Designing a minibinder against an XRE-family transcriptional regulator

The target is a transcriptional regulator of the XRE family, possibly just one domain of it. Its site is a largely helical stretch near the C-terminus, where phenylalanines alternate with polar and charged residues.

Target sequence: MENVGKRLKSLREKYKFSLEEVAKKIKSSAGAISRYENNERKINSESLIGLSNLYNVSPEYILYGIKKDSSNLESSVISFFNNENIDFKEKEELFNKIQNAFFKEKFR

Starting binder, 86 residues with two main helices joined by a loop: MSSEKIKEKEEQLKEVKEAMKRVDENYQRGLREAIKRQANGESELSDEEFLKSKKEYKALNRFIMNFFRRGIRKLEKEIIEEIKKQ

This is the structural model for those sequences.
Amino acid sequence: MENVGKRLKSLREKYKFSLEEVAKKIKSSAGAISRYENNERKINSESLIGLSNLYNVSPEYILYGIKKDSSNLESSVISFFNNENIDFKEKEELFNKIQNAFFKEKFR
Amino acid sequence: MSSEKIKEKEEQLKEVKEAMKRVDENYQRGLREAIKRQANGESELSDEEFLKSKKEYKALNRFIMNFFRRGIRKLEKEIIEEIKKQ
Repeated sequence: MENVGKRLKSLREKYKFSLEEVAKKIKSSAGAISRYENNERKINSESLIGLSNLYNVSPEYILYGIKKDSSNLESSVISFFNNENIDFKEKEELFNKIQNAFFKEKFR
Repeated sequence: MSSEKIKEKEEQLKEVKEAMKRVDENYQRGLREAIKRQANGESELSDEEFLKSKKEYKALNRFIMNFFRRGIRKLEKEIIEEIKKQ
């Protein structure tokens, strides 16, 4: 069963980082990293972005296992939705457009 | 004003929750349509491909819902902190 915690642990082991090293690099705690890896805690966007940058993978890969080239539109979505100057109605409209585009592509 | 600031944040919280609900409803509607198309033979997907696409569609919605939940938790924390200042 593939999940976020499994992918995070695999990425950390690929880079041969300890939990403490990852925590230091993204300004978090080893406990928080451990809980993300064991699916005991939902990953927040700050940690998601930090881990994405550290491991050089898209947030979509961490969340869904989707390769970066198949998620180029999706990677720019994270930056837009974290923009606090855009109201939630505009974010809602963009989320609906993303869902509809996914539907059209993946449910042919 | 502290009381007015709390009311503004409470309205923002309501708006975020309603936006979250409408986006989830769009997902649920799409899922029902995809299931209907597959059942009626109106899809180019094998059943295996359909199940994979359905899993991916659910995962996208979960990501979006978690984004909304983070916004909700931030607003709830801000409201609590503002109340404590009174």

Every structure here, and every gain, loss or tie, is a computational estimate rather than a measurement. Each mutant is made from the best design so far and compared with it.

1. What does A19S+R22G+F67L do to the starting binder? Predicted affinity rises. Ser19, in the first helix, adds hydrogen bonds to target Glu92 and the backbone of target Phe88, while Gly22 gives up a salt bridge to Glu92. Leu67, in the second helix, still packs against target Phe81 and Phe95. The new hydrogen bonds may help, though no mutation is isolated. All three are carried forward.

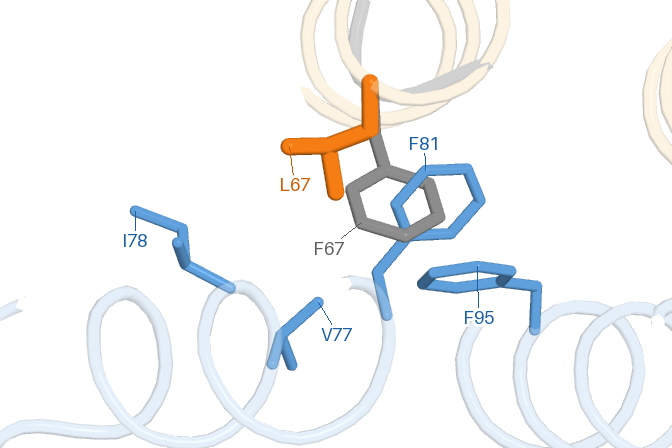
F67L near target Phe81 and Phe95, with the old side chain gray, the new one orange and target residues blue. Each close-up shows one of several predicted models, with close polar atoms joined by dashes; the text follows the consensus of the predictions, so the two can differ.

2. How does E33D+K74L fare? It is inferior by the score. The shorter Asp33 nearly loses touch with target Phe103, and the uncharged Leu74 cannot keep the lysine's salt bridge to target Glu84. Either loss could be responsible.

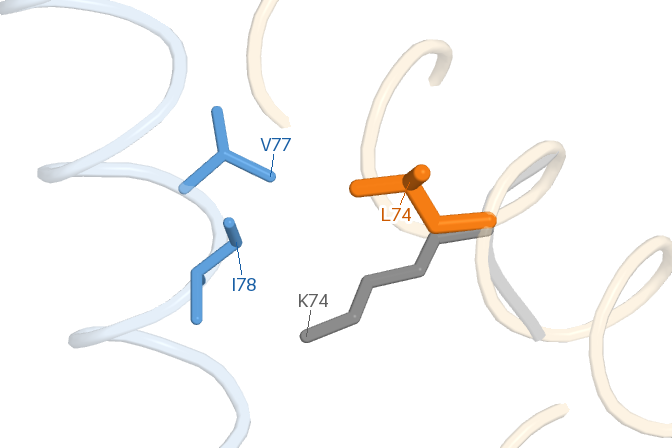
K74L with target Val77 and Ile78.

3. What comes of L45Y+K54N+F63E? It is predicted to weaken binding greatly. Tyr45, in the loop, gains hydrogen bonds to the target's backbone, and Asn54 rests against target Phe107. But Glu63 gives up the ring's packing against target Val77 and Glu74, and bringing two acids close is plausibly costly.

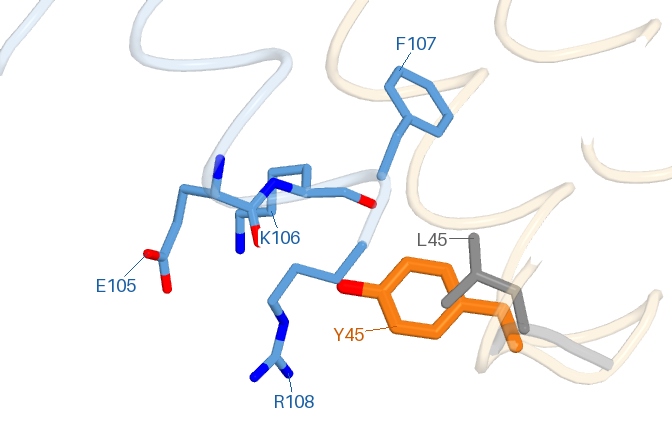
L45Y beside target Glu105, Lys106, Phe107 and Arg108.

4. And N26V+Y57L+F68S? Predicted affinity falls sharply. The mutant cannot be placed reliably, so only the old contacts are informative. Asn26 hydrogen-bonds to target Gln99 and Asn100, Tyr57 lies against target Phe102, Phe103 and Phe107, and Phe68 meets target Phe81 and Phe95. Removing a polar anchor and two rings together is probably too much.

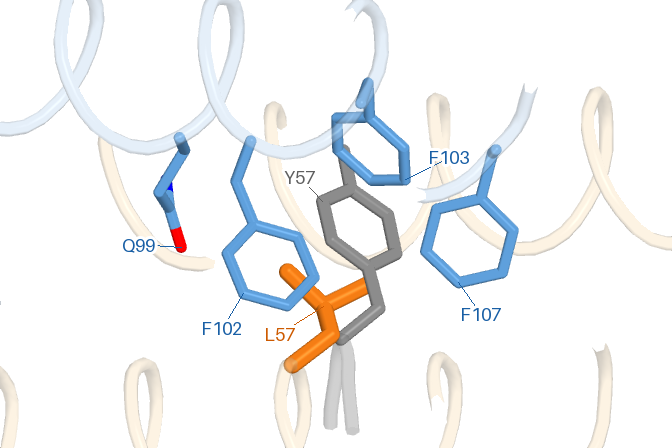
Y57L with target Gln99, Phe102, Phe103 and Phe107.

5. Does E11K+S53T make a difference? The score is essentially level, and the mutations are not kept. Binder position 11 makes no lasting contact with either charge. Thr53 trades the serine's hydrogen bond to the backbone of target Lys106 for packing against target Phe102, which suggests that this bond is replaceable.

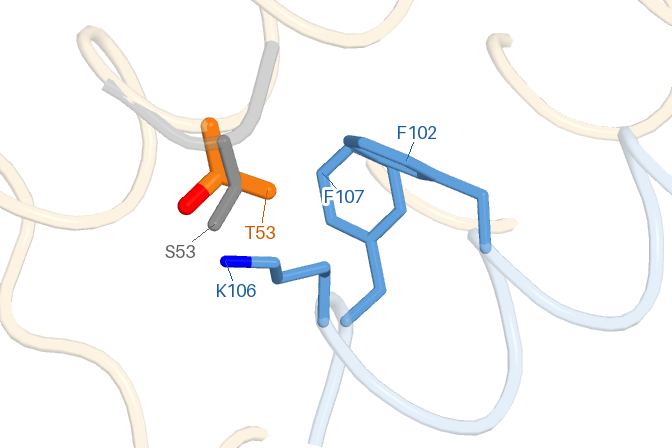
S53T among target Phe102, Lys106 and Phe107.

6. Where does L60H+L67W+F68G lead? The mutant is far inferior by the score. His60 keeps the leucine's partners and adds a hydrogen bond to target Gln99, while Trp67 still meets target Phe81 and Phe95. Gly68, however, abandons those two rings. Lost packing is a likely cause, and glycine may also loosen the helix.

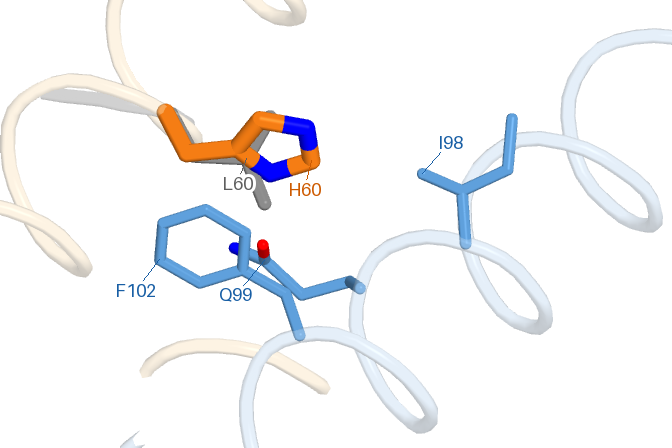
L60H beside target Ile98, Gln99 and Phe102.

7. What about E15N+V23S+E56Y? Predicted affinity falls. Binder position 15 only grazes the target, before and after. Ser23 exchanges packing against target Glu92 and Phe95 for hydrogen bonds to target Asn96 and Gln99, and Tyr56 forfeits a salt bridge to target Lys106. The new bonds apparently fail to repay these losses.

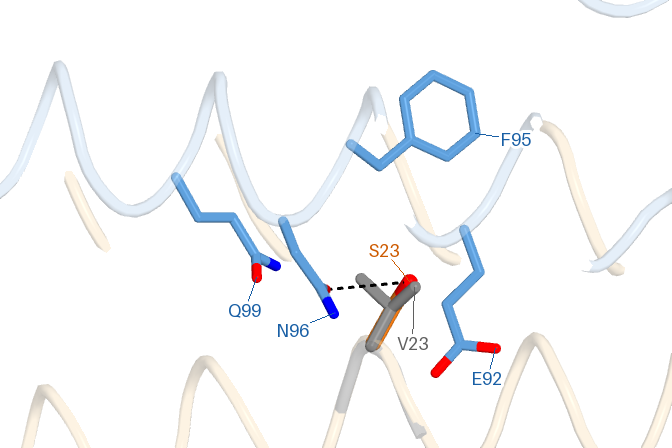
V23S with target Glu92, Phe95, Asn96 and Gln99.

8. Does V16L+V23I change the picture? Predicted affinity holds roughly steady, so neither mutation is retained. Leu16 reaches target Phe81 as well as Phe88, and Ile23 keeps the valine's contacts with target Glu92 and Phe95. Both positions seem to accept a slightly larger aliphatic side chain without rewarding it.

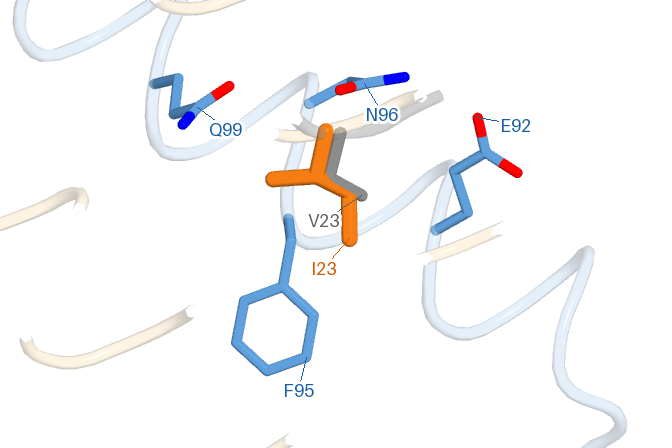
V23I with target Glu92, Phe95, Asn96 and Gln99.

9. How does Y27F+L45I+L67M compare? It is predicted to weaken binding. Phe27 skims target Gln99 as the tyrosine does, and Ile45 stays on target Phe107. Met67 actually adds target Val77 and Ile78 to the leucine's partners, so the contacts do not explain the decline.

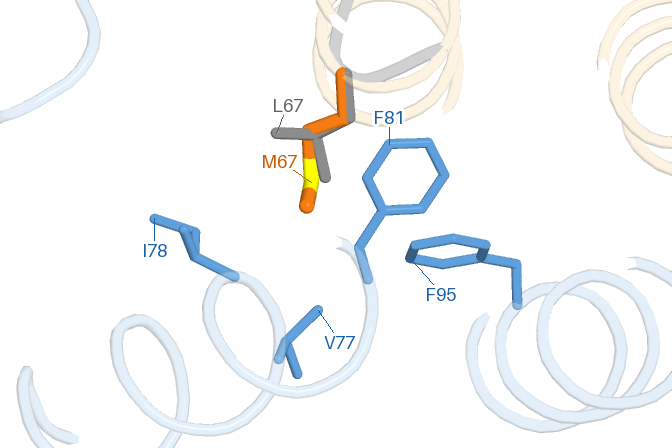
L67M among target Val77, Ile78, Phe81 and Phe95.

10. What happens with S53V+I64F? Predicted affinity rises sharply. Val53 drops the serine's hydrogen bond and packs against target Phe102, Lys106 and Phe107. Phe64 keeps target Phe95 and Gln99 and also reaches target Ile98. Both plausibly cover this hydrophobic face better. Threonine at 53 makes the same contacts without a gain, which hints at Phe64, but neither mutation is tested alone. The pair joins the best design so far.

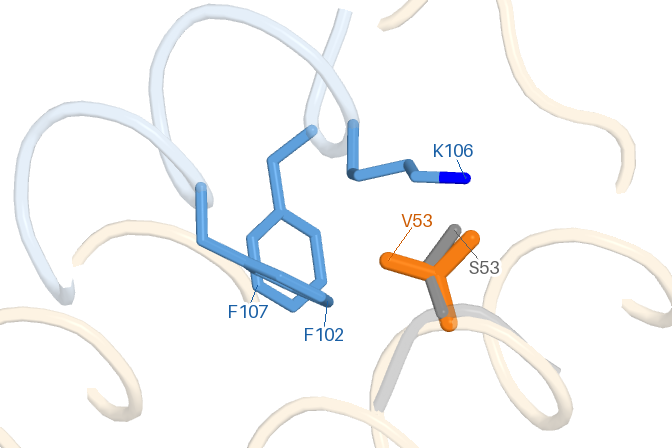
S53V against target Phe102, Lys106 and Phe107.

11. What follows from E18L+F63H+L67V? The mutant is much inferior by the score. Leu18 is clear of the target, and Val67 still touches target Phe81 and Phe95. The more polar His63 loses target Val77 and Ile78, while binder Ser19 loses its hold on target Phe88. Thinner hydrophobic cover may account for the drop.

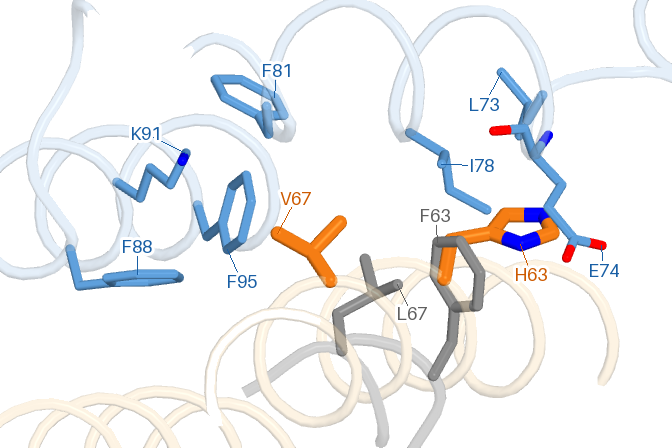
L67V+F63H with target Glu74, Ile78, Phe81, Lys91 and Phe95.

12. Where does S19V+G22K+F63R land? It is predicted to weaken binding substantially. Val19 packs against target Phe81, Phe88 and Glu92 but lacks the hydroxyl for the serine's two hydrogen bonds. Lys22 leans on Glu92 without forming a salt bridge, and Arg63 keeps none of the ring's contacts. Positions 19 and 63 are both suspects.

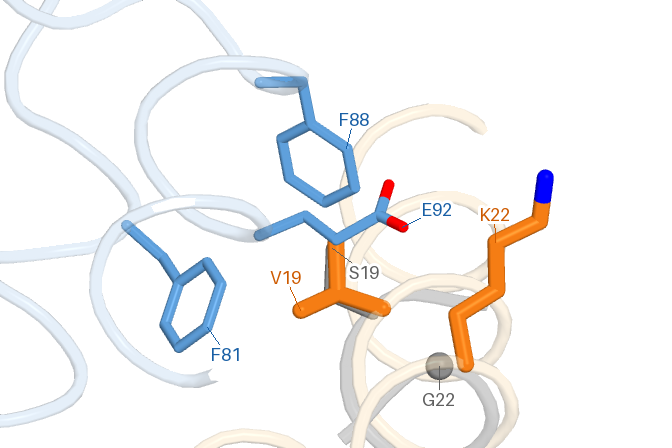
S19V+G22K near target Phe81, Phe88 and Glu92.

13. Does S43A+L67M move the score? Yes, predicted affinity falls. Loop position 43 hardly meets target Arg108 in either form. Met67 again spreads onto target Val77 and Ile78, while binder Leu75 leaves target Phe88. With two declines involving methionine, leucine may simply fit better, despite having fewer partners.

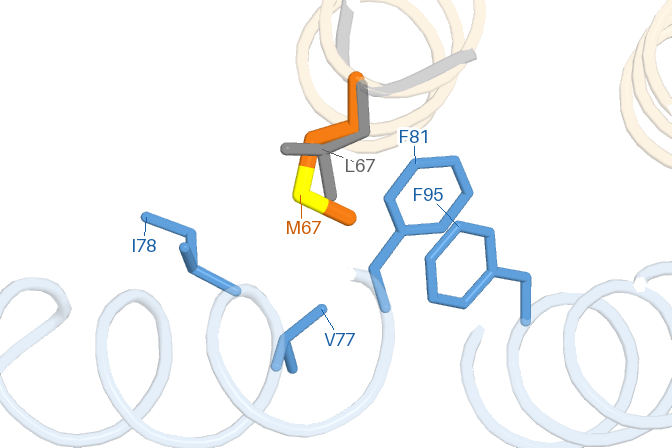
L67M with target Val77, Ile78, Phe81 and Phe95.

14. What is the effect of E44K+L60P+F63Y? Predicted affinity drops steeply. Lys44 preserves the loop's backbone hydrogen bond to target Arg108. Pro60 gives up packing against target Ile98, Gln99 and Phe102, and Tyr63 only brushes the target. Proline probably distorts the second helix, since binder Phe64 and Leu67 also lose contacts.

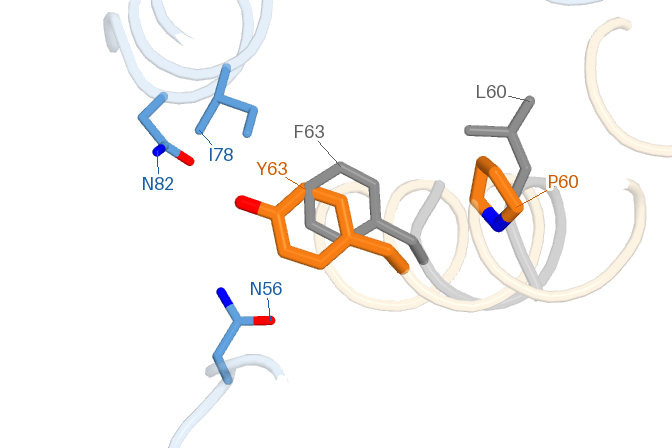
F63Y+L60P with target Asn56, Ile78 and Asn82.

15. How does V16A+Q28L turn out? It is about equal by the score and is not adopted. Ala16 still reaches target Phe88, and binder position 28 has no stable contact either way. Alanine, valine and leucine all seem acceptable at 16.

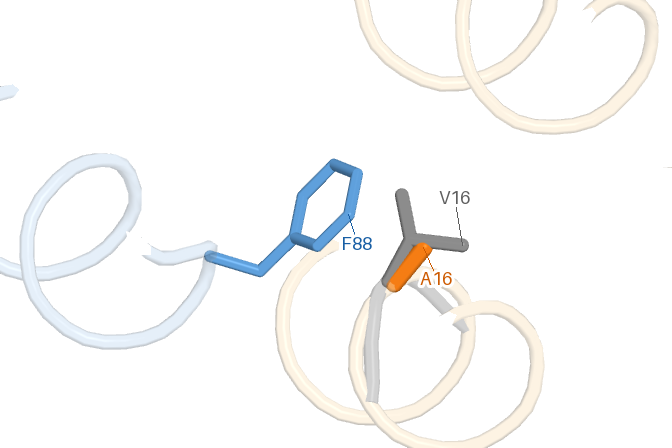
V16A beside target Phe88.

16. What does A34L+K74N bring? It is predicted to weaken binding. The bulkier Leu34 meets the same target Phe103 and Phe107, but binder Phe50 loses Phe107, perhaps through crowding. Asn74 loses the salt bridge to target Glu84. Both replacements of Lys74 accompany a decline, suggesting that its charge is useful.

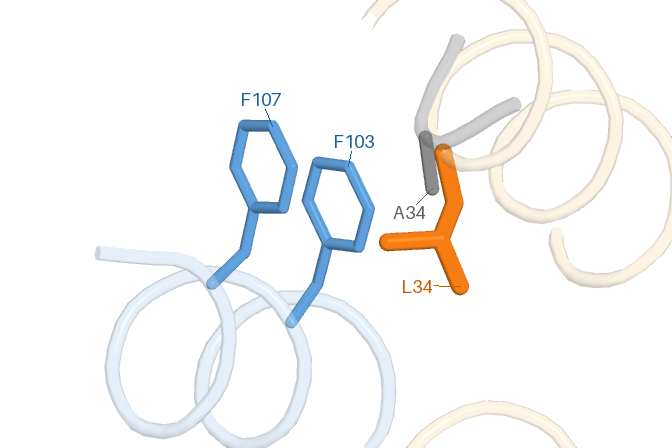
A34L against target Phe103 and Phe107.

17. And S19Y+Y27Q+E44W? This mutant is far inferior by the score. Gln27 gains contact with target Gln99, and Trp44 keeps the backbone bond to target Arg108. Tyr19 lies against target Phe88, Lys89 and Glu92 but, like valine, makes neither of the serine's hydrogen bonds. A small side chain may suit this spot best.

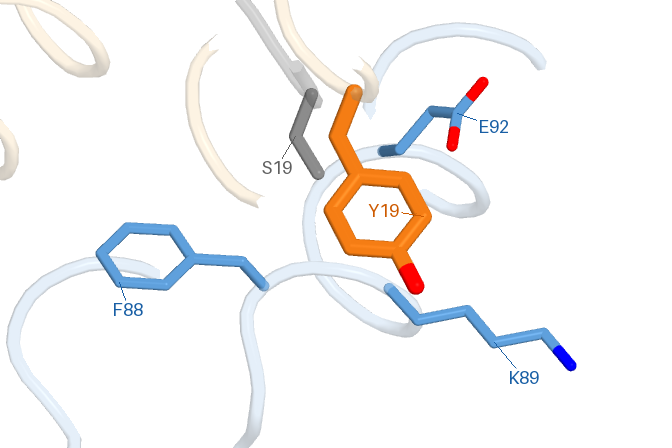
S19Y near target Phe88, Lys89 and Glu92.

18. What results from E44K+F63L+L67Y? Predicted affinity falls a long way. Lys44 puts a positive charge close to target Arg108, and Leu63 retains only target Val77 of the ring's partners. Tyr67 adds a hydrogen bond to target Lys91, but binder Phe68 loses target Phe81. Repulsion and poorer packing could both contribute.

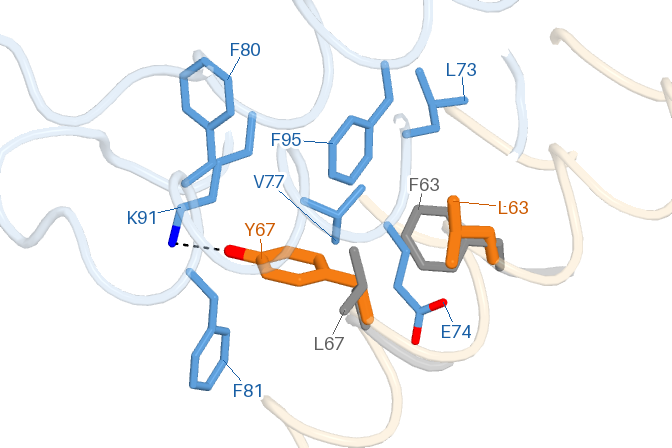
L67Y+F63L with target Glu74, Val77, Phe81, Lys91 and Phe95.

19. How does V16R+V23R+L67S perform? It is predicted to weaken binding markedly. Arg16 stays on target Phe88, and Arg23 gains a salt bridge to target Glu92 and a hydrogen bond to target Asn96. Yet binder Ser19 loses its bond to Phe88, and Ser67 swaps packing against target Phe81 and Phe95 for a hydrogen bond to the backbone of Phe81. Polar gains seem a poor exchange on this aromatic surface.

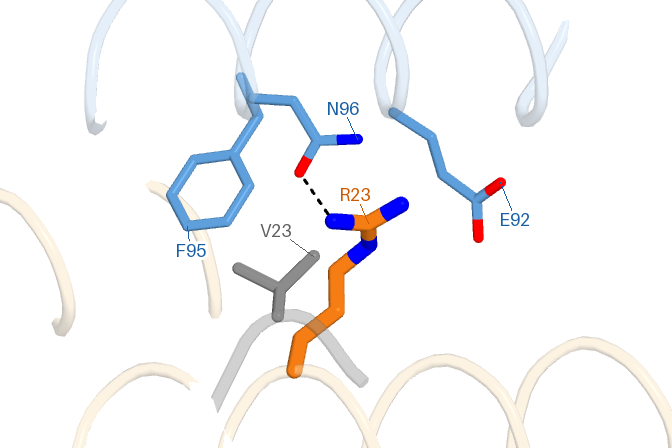
V23R with target Glu92, Phe95 and Asn96.

The best design overall is mutant 10, which carries A19S+R22G+S53V+I64F+F67L. It is far superior to the start by the score, and its interface is modelled with confidence.

Final sequence: MSSEKIKEKEEQLKEVKESMKGVDENYQRGLREAIKRQANGESELSDEEFLKVKKEYKALNRFFMNLFRRGIRKLEKEIIEEIKKQ

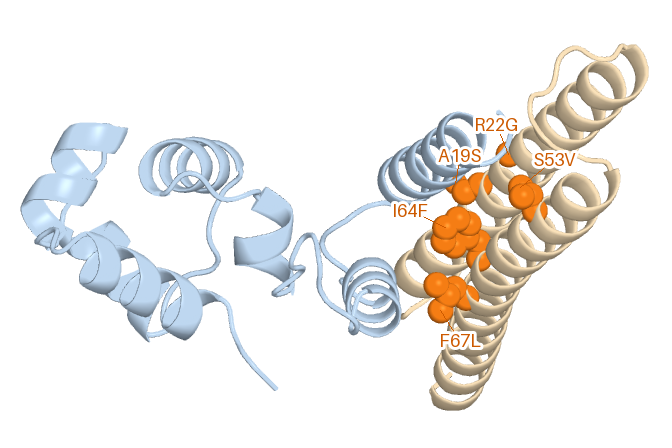
The final complex, with the target pale blue, the binder pale orange and side chains that differ from the start as orange spheres.

What does this target want from a binder? Because the mutations come in groups, advice on single positions is inference. The predictions favor a hydrophobic second helix: Phe63 on target Val77 and Ile78, Leu67 and Phe68 on target Phe81 and Phe95, and Phe64 on target Phe95 and Ile98. Leu60, Tyr57 and Val53 extend that cover across target Phe102 and Phe107. In the first helix, they favor modest aliphatic side chains at 16, 23 and 34.

The favored polar contacts join binder Ser19 to target Phe88 and Glu92, binder Asn26 to target Gln99 and Asn100, and binder Lys74 to target Glu84. The predictions discourage replacing Phe63, since every substitute accompanies a large loss, or moving away from Leu67. They also argue against proline at 60, glycine or serine at 68, a positive charge beside target Arg108, and giving up hydrophobic packing for an extra hydrogen bond.